User: The target is a DJ-1/PfpI family protein from a Clostridiaceae bacterium.

Target sequence: MKKDNVLFLLADGFEEIEALATLDACRRAGLNCVTASIMPTNIVRGAHDIRVTSDANLADEQVAATDWALIVLPGGMPGSTNLRDDERVIKLLQKTAAAGKYIAAICAAPIVLARAGLIEGKRLTSYPGFAEQLPGAIYVEDAVCQDDRLITARGPALALPFAFKIIEVLCGKNVADEVAAGMLWPMLGKA

Starting minibinder: RTPRERASPFLRRQVERSMDDLERRGPPDAGIYIAHFRALHDASRNPDDREFIALMIEEAEEVGR

Backbone model:
């Protein structure tokens, strides 16, 4: 069975919950997930001072050359502005969208989609208060929003529903439900 | 003590890093950082932290003028 390639782009100031919870869930689903630093090294410091070592670096031309089924943009500040300002990130997102592949952005990260020119007429969400930074989008307040190949979500507590949507579009609803059950997701309403 | 001195150490560090980042990036980014600081303010329950963040919102607004 072919595993879809999923790229996570990490910049200093990324939201640790959003990146790592999504990564964890997607790996449980059997997706081939690669984390790539956009920083000079593979050590990336999150917005809450949790350091991670990425699998790869965006400076490696092989990262941009890989056929990504989906690219994940974690939020966080300044992680979102660092991603937005990186021309390699923007080019990769535009290439991915032009190829009909998925892009998923959470929290403040939809500003990266705006810079890439991918939001006009699209239904999307973000962390509350960022709608004015997303001109041209049809802004919604759903916890997770999908419009065609674009998946957005509002913030760190929603990282797992965001991940389950990613797993659903790549692997099917049954796989997403199985991963969620194994993570005890259905128990959240019973505390 | 000043609002900065009264804010909790982690929150102060987080907000100051963000304000420094805004100052390096300049006026076009003021709106994004104001939204970020408002999000932090709304999530904070500590009155000292809220007061410090409110001052940083005013500073971010000044950068954007």
């Amino acid at each position: 069975m072919k595993k879809d390639n999923v790229l996570f782009l990490l910049a200093d100031g990324f939201e640790e919950i959003e990146a790592l919870a999504t990564l964890d869930a997607c790996r449980r689903a059997g997706l081939n997930c690669v984390t790539a630093s956009i920083m000079p090294t593979n050590i990336v410091r999150g917005a809450h001072d949790i350091r991670v070592t990425s699998d790869a670096n965006l400076a490696d031309e092989q990262v941009a050359a890989t056929d990504w089924a989906l690219i994940v943009l974690p939020g966080g500040m300044p992680g979102s502005t660092n991603l937005r300002d990186d021309e390699r990130v923007i080019k990769l997102l535009q290439k991915t969208a032009a190829a009909g592949k998925y892009i998923a952005a959470i929290c403040a990260a939809p500003i990266v989609l705006a810079r890439a020119g991918l939001i006009e007429g699209k239904r999307l969400t973000s962390y509350p208060g960022f709608a004015e930074q997303l001109p041209g989008a049809i802004y919604v307040e759903d916890a997770v929003c999908q419009d065609d190949r674009l998946i957005t979500a509002r913030g760190p507590a929603l990282a797992l529903p965001f991940a389950f949507k990613i797993i659903e579009v790549l692997c099917g609803k049954n796989v997403a439900d199985e991963v969620a059950a194994g993570m005890l997701w259905p128990m959240l309403g019973k505390a | 003590r000043t609002p900065r001195e009264r804010a909790s150490p982690f929150l102060r560090r987080q907000v100051e890093r963000s304000m420094d980042d805004l100052e390096r990036r300049g006026p076009p980014d003021a709106g994004i950082y104001i939204a970020h600081f408002r999000a932090l303010h709304d999530a904070s329950r500590n009155p000292d932290d809220r007061e410090f963040i409110a001052l940083m919102i005013e500073e971010a607004e000044e950068v954007g003028r």

All structures and binding outcomes here are computed predictions rather than measurements.

The first step changes the binder by Phe10→Leu + Arg25→Lys + Ile32→Ala + His36→Leu. What happens?

Advisor: Predicted binding is greatly reduced. The original side chains touch target His48, Met77, Thr81 and Ile111, among others, but the variant cannot be placed reliably, so no single change can be blamed. The starting design remains the parent, the best so far, on which the next step builds.

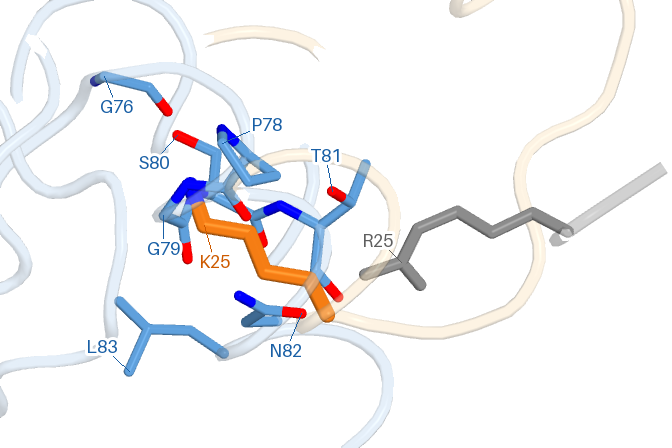
Arg25→Lys overlaid on the parent's pose near target Thr81 and Asn82, with the old side chain gray, the new one orange and target residues blue. Here and below, any dashes link polar atoms that lie close in one sampled model; the description keeps to bonds found in a majority of the models.

User: What about Phe10→Met + Arg17→Phe?

Advisor: This is expected to be a weaker binder. Phe17 gains contact with target Asp12, Gly13 and Pro78 but gives up arginine's salt bridge to Asp49, while Met10 only grazes target His48, where phenylalanine packed. The losses may outweigh the gain.

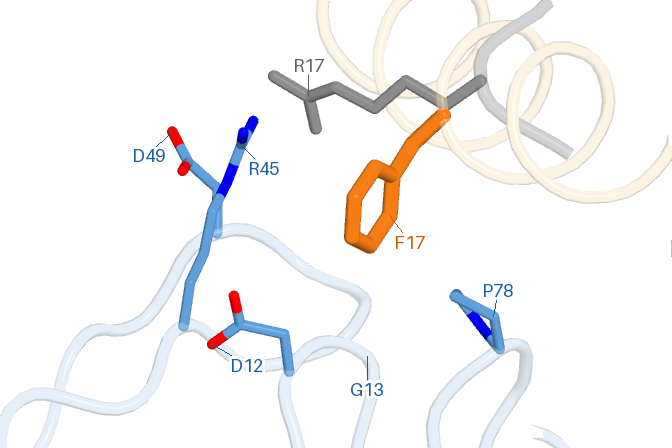
Arg17→Phe beside target Asp12, Gly13, Arg45, Asp49 and Pro78.

User: And Arg17→Phe alone?

Advisor: It is predicted to be deleterious. Losing the salt bridge to target Asp49 may matter, but the variant's placement is too uncertain to tell.

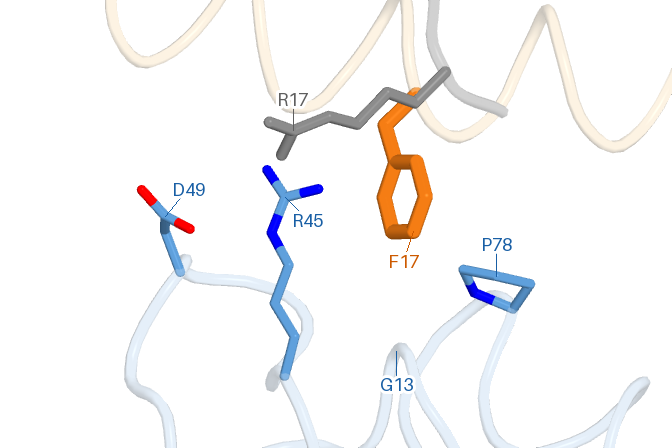
Arg17→Phe with target Gly13, Arg45, Asp49 and Pro78.

User: How does Phe10→Met + Arg17→Phe + Arg25→Lys + His36→Tyr fare?

Advisor: Predicted binding is improved, and this becomes the parent. On the binder's first helix, Met10 rests against target His48, and Phe17 spreads over target Asp12, Gly13, Arg45, Ala47 and Pro78. Lys25 keeps the hydrogen bonds to target Thr81 and Asn82 and the salt bridge to Asp85, without arginine's close approach to the positive Arg84. On the second helix, Tyr36 reaches target Phe130 as well as Met77, although Ala35 loses its Phe130 contact. Since the first two changes were unfavorable as a pair, the gain seems to need Lys25, Tyr36 or both.

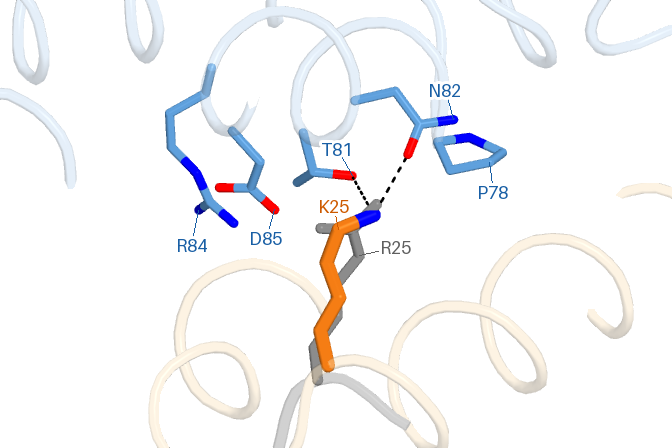
Arg25→Lys among target Thr81, Asn82, Arg84 and Asp85.

User: What does Phe17→Tyr + Tyr33→Arg do?

Advisor: The design is much less likely to bind, by the model. Tyr17 loses phenylalanine's contacts with target Asp12 and Arg45. Arg33 still touches target Met77 and hydrogen-bonds to Thr81, but puts a charge where an aromatic ring met the nonpolar methionine. Either change could be responsible.

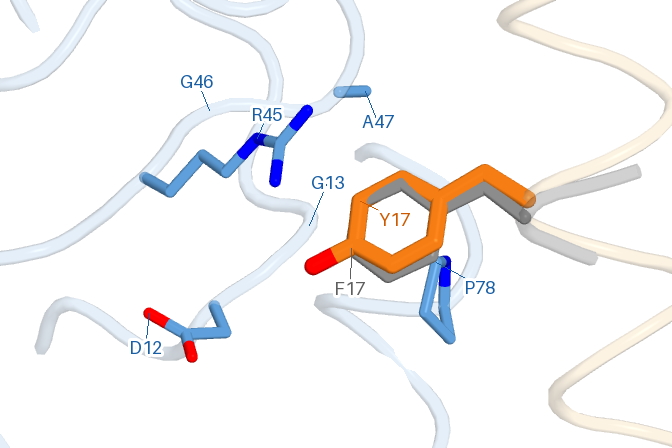
Phe17→Tyr near target Asp12, Gly13, Arg45, Ala47 and Pro78.

User: And Asp21→Ser?

Advisor: This is predicted to be beneficial and is carried forward. Ser21, on the first helix, stays against target Pro78 but drops aspartate's hydrogen bond to Thr81. Binder Ser18 gains a hydrogen bond to the backbone of target Met77, while Lys25 and Ile32 shed some packing. A small, uncharged residue may be easier to accommodate beside the proline ring.

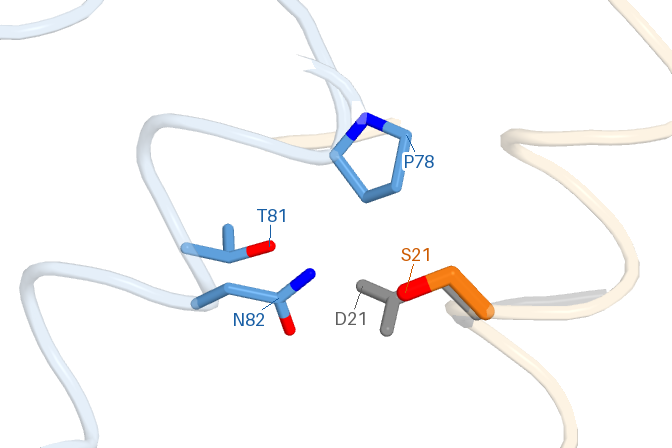
Asp21→Ser next to target Pro78, Thr81 and Asn82.

User: What comes of Met10→Phe + Phe17→His + Lys25→Gln + Asp29→Glu?

Advisor: It is far inferior by the score. Glutamine cannot reproduce lysine's salt bridge to target Asp85, and histidine offers target Pro78 a more polar ring, but without a dependable pose these are only possible causes.

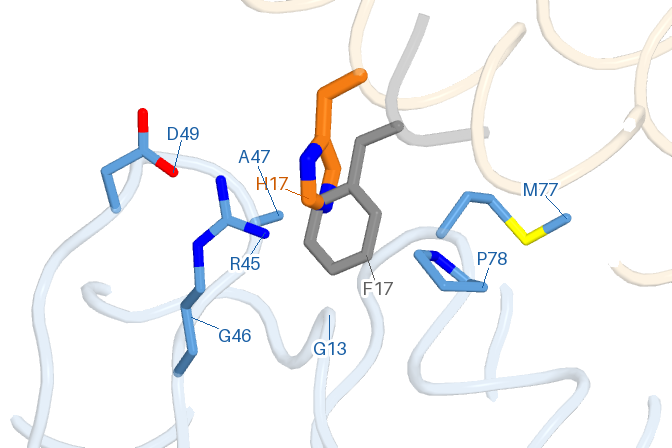
Phe17→His with target Gly13, Arg45, Ala47 and Pro78.

User: How about Phe17→Trp + Lys25→Glu?

Advisor: Predicted binding is reduced. Trp17 keeps most of phenylalanine's contacts, missing target Ala47. Glu25 loses the links to target Thr81 and Asn82 and faces Asp85 with a like charge. Repulsion is plausible, though the two changes are not separated.

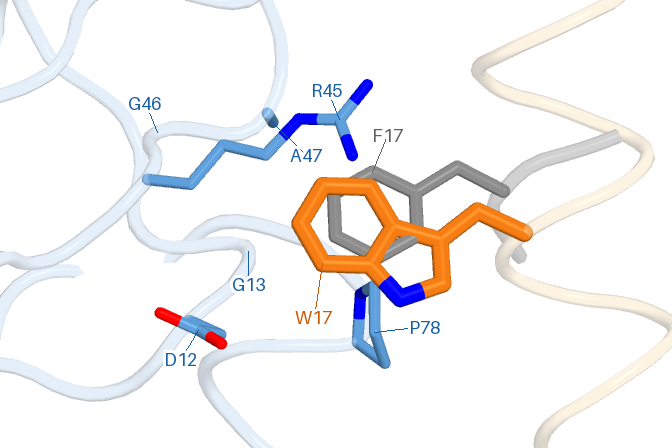
Phe17→Trp beside target Asp12, Gly13, Arg45 and Pro78.

User: Suppose the step is Phe17→Val + Ser21→Val + Ala35→Tyr + Ala39→Met?

Advisor: That is expected to be a much weaker binder. The second helix gains contacts: Tyr35 hydrogen-bonds to the backbone of target Pro128 and Gly129, and Met39 reaches target Phe130. On the first, however, Val17 touches only target Pro78, as does Val21, and Lys25 lets go of target Thr81 and Asn82. The new contacts apparently cannot make up for those lost.

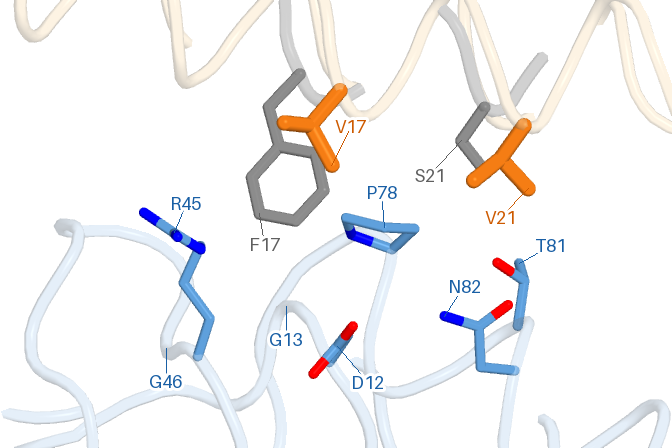
Phe17→Val + Ser21→Val near target Gly13, Pro78, Thr81 and Asn82.

User: What about Leu40→Met?

Advisor: It is inferior by the score. Neither side chain at this second-helix position makes lasting contact with the target. Binder Ser18 loses its hydrogen bond to target Met77, but the contacts offer no direct explanation.

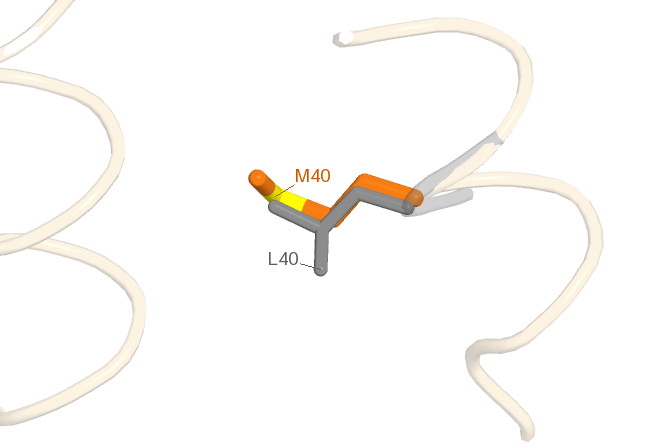
Leu40→Met, with no target residue close enough to draw.

User: And Lys25→Arg?

Advisor: This is predicted to be strongly deleterious. Arginine keeps lysine's contacts with target Thr81, Asn82 and Asp85, but brings its charge close to Arg84, as in the starting design. This single change suggests that lysine serves better because it reaches the acid while avoiding the neighboring positive charge.

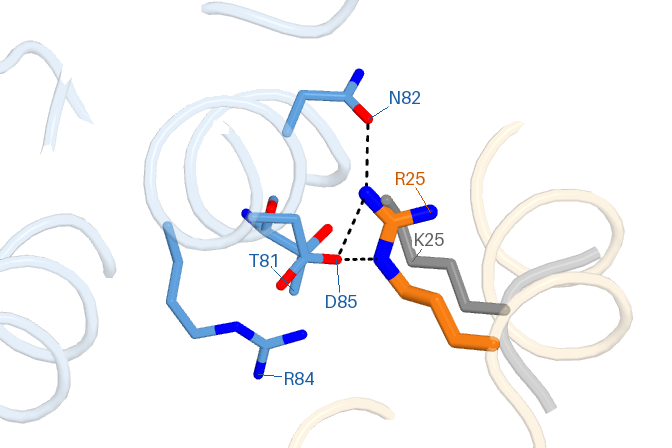
Lys25→Arg among target Thr81, Asn82, Arg84 and Asp85.

User: What happens with Phe17→Arg?

Advisor: Predicted binding is reduced. Arginine regains the salt bridge to target Asp49, but sits near the positive Arg45 and gives up the ring's broad packing. The starting design preferred arginine here, so phenylalanine's advantage seems to depend on the rest of the binder.

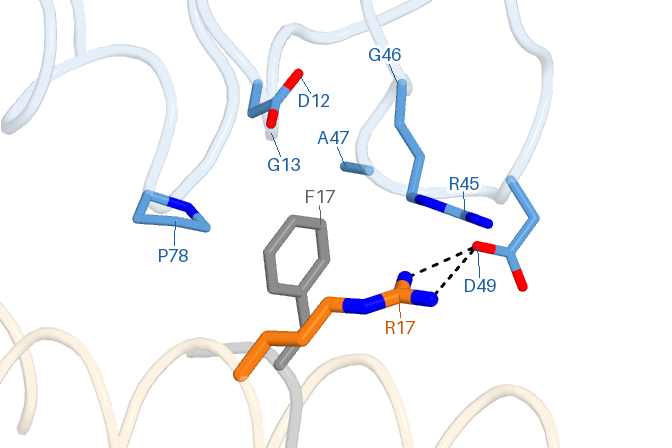
Phe17→Arg near target Arg45, Asp49 and Pro78.

User: How does Lys25→Met + Tyr33→Val do?

Advisor: By the model, it is far less likely to bind. No trustworthy pose emerges. Methionine lacks the charge to pair with target Asp85, and valine lacks tyrosine's reach and hydroxyl near target Met77 and Thr81, so either loss could contribute.

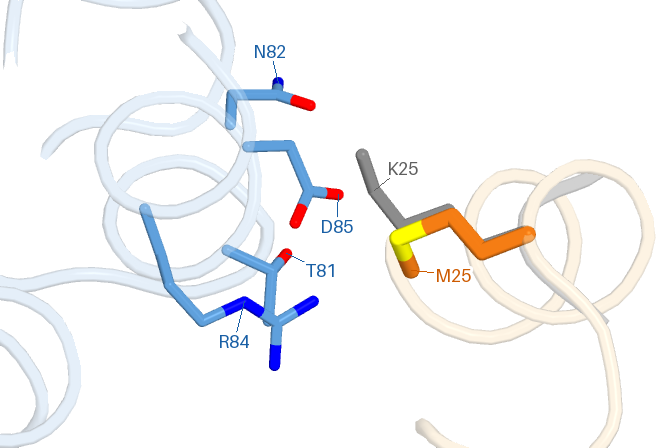
Lys25→Met with target Thr81, Asn82, Arg84 and Asp85.

User: And Tyr36→Phe?

Advisor: Predicted binding is essentially unchanged, and the parent keeps Tyr36. Both rings lie against target Met77, suggesting that the hydroxyl adds little.

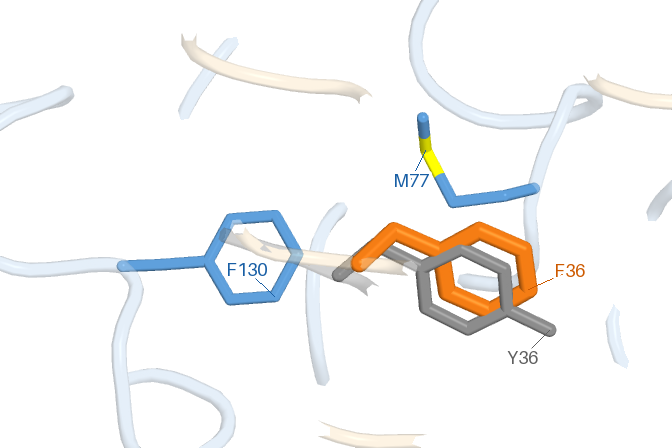
Tyr36→Phe beside target Met77 and Phe130.

User: What does Phe17→Glu give?

Advisor: A weaker binder is expected. Glutamate retains only target Pro78 from the ring's patch, and binder Ser18 loses its hydrogen bond to target Met77. A flexible, charged side chain probably covers these loops less well than a flat ring.

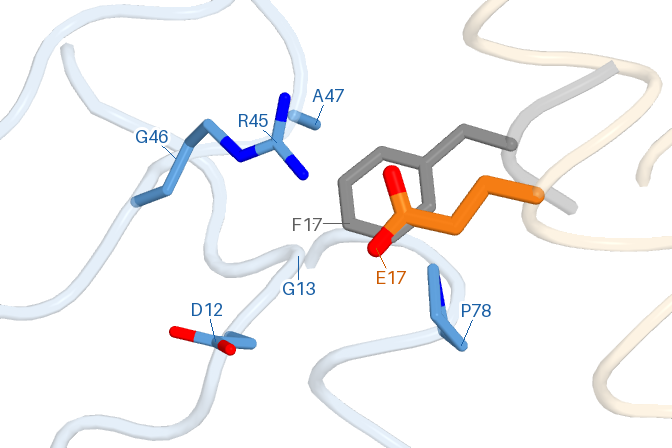
Phe17→Glu near target Asp12, Gly13, Arg45 and Pro78.

User: What about Tyr33→Trp?

Advisor: Predicted binding is sharply reduced. Tryptophan still meets target Met77 and adds Pro78, but loses both packing and the hydrogen bond with Thr81. Binder Lys25 also stops packing against that threonine, and Ser18 loses its hydrogen bond, so the bulkier ring may disturb the surrounding fit.

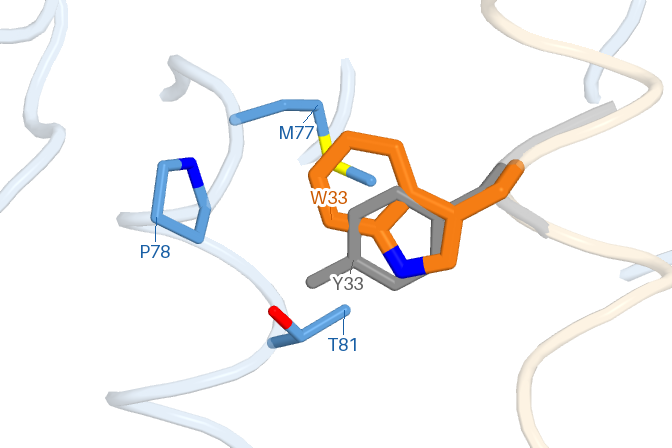
Tyr33→Trp beside target Met77, Pro78 and Thr81.

User: And Met10→Arg + Ile32→His?

Advisor: The pair is far inferior by the score. Arg10 leaves target His48, and binder Arg13 loses its salt bridge to target Asp49. His32 keeps target Ile111 and Gln133 and hydrogen-bonds to Arg84, but loses Met77. Both changes replace nonpolar packing residues with polar ones, and either may be costly.

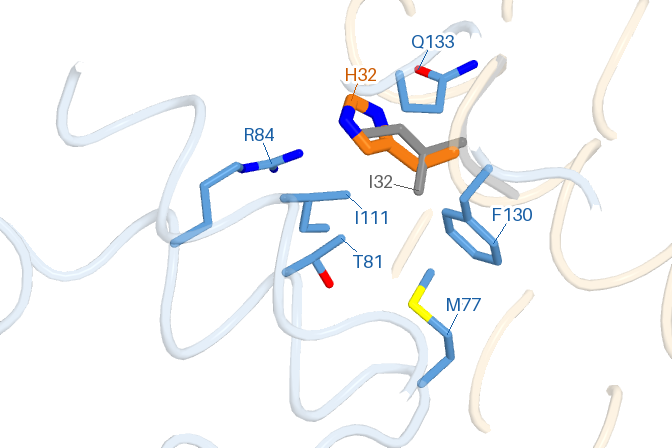
Ile32→His among target Met77, Arg84, Ile111 and Gln133.

User: How does Ser8→Thr + Ser18→Ala fare?

Advisor: It is expected to be a stronger binder and becomes the parent. Binder position 8, in a loop, has no persistent target contact before or after. Ala18 gives up serine's hydrogen bond to the backbone of target Met77 and only brushes Pro78. The contacts do not explain the gain; alanine may stabilize the first helix, but neither change is tested alone.

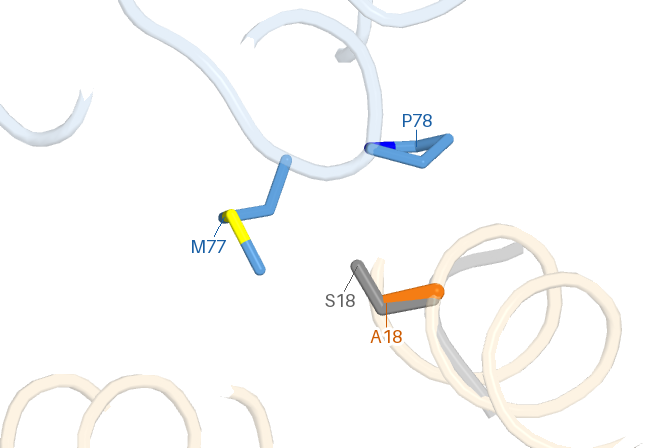
Ser18→Ala next to target Met77 and Pro78.

User: Which design is best overall, and what does this target want?

Advisor: The best is that last parent, far superior to the start by the score and with a confidently predicted interface. It carries Ser8→Thr + Phe10→Met + Arg17→Phe + Ser18→Ala + Asp21→Ser + Arg25→Lys + His36→Tyr.

Final sequence: RTPRERATPMLRRQVEFAMDSLERKGPPDAGIYIAYFRALHDASRNPDDREFIALMIEEAEEVGR

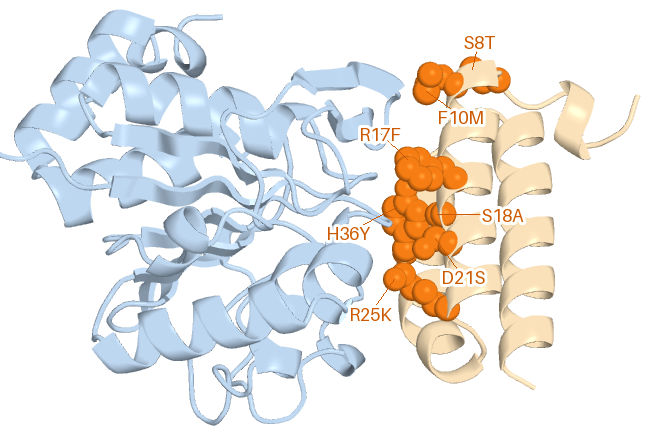
The final complex, with the target pale blue, the binder pale orange and side chains that differ from the start as orange spheres.

On the binder's first helix, the predictions favor Phe17 across the target patch of Asp12, Gly13, Arg45, Ala47 and Pro78, provided the other positions support it. They favor small, neutral Ser21 beside target Pro78, and Lys25 against target Thr81, Asn82 and Asp85. Met10 and Gln14 meet target His48, and Arg13 pairs with target Asp49, though their individual worth is untested.

On the second helix, they favor Tyr33 for target Met77 and Thr81, and accept either tyrosine or phenylalanine at 36. The best design also keeps nonpolar Ile32 against target Met77 and Ile111, and Asp29 paired with target Arg84.

The clearest things to avoid in this design, by the predictions, are arginine at 25, tryptophan at 33, and arginine or glutamate at 17. Variants that remove or reverse the charge at 25 also fare poorly, though always alongside other changes, and extra contacts around target Pro128 to Phe130 do not appear to compensate for a disrupted first helix.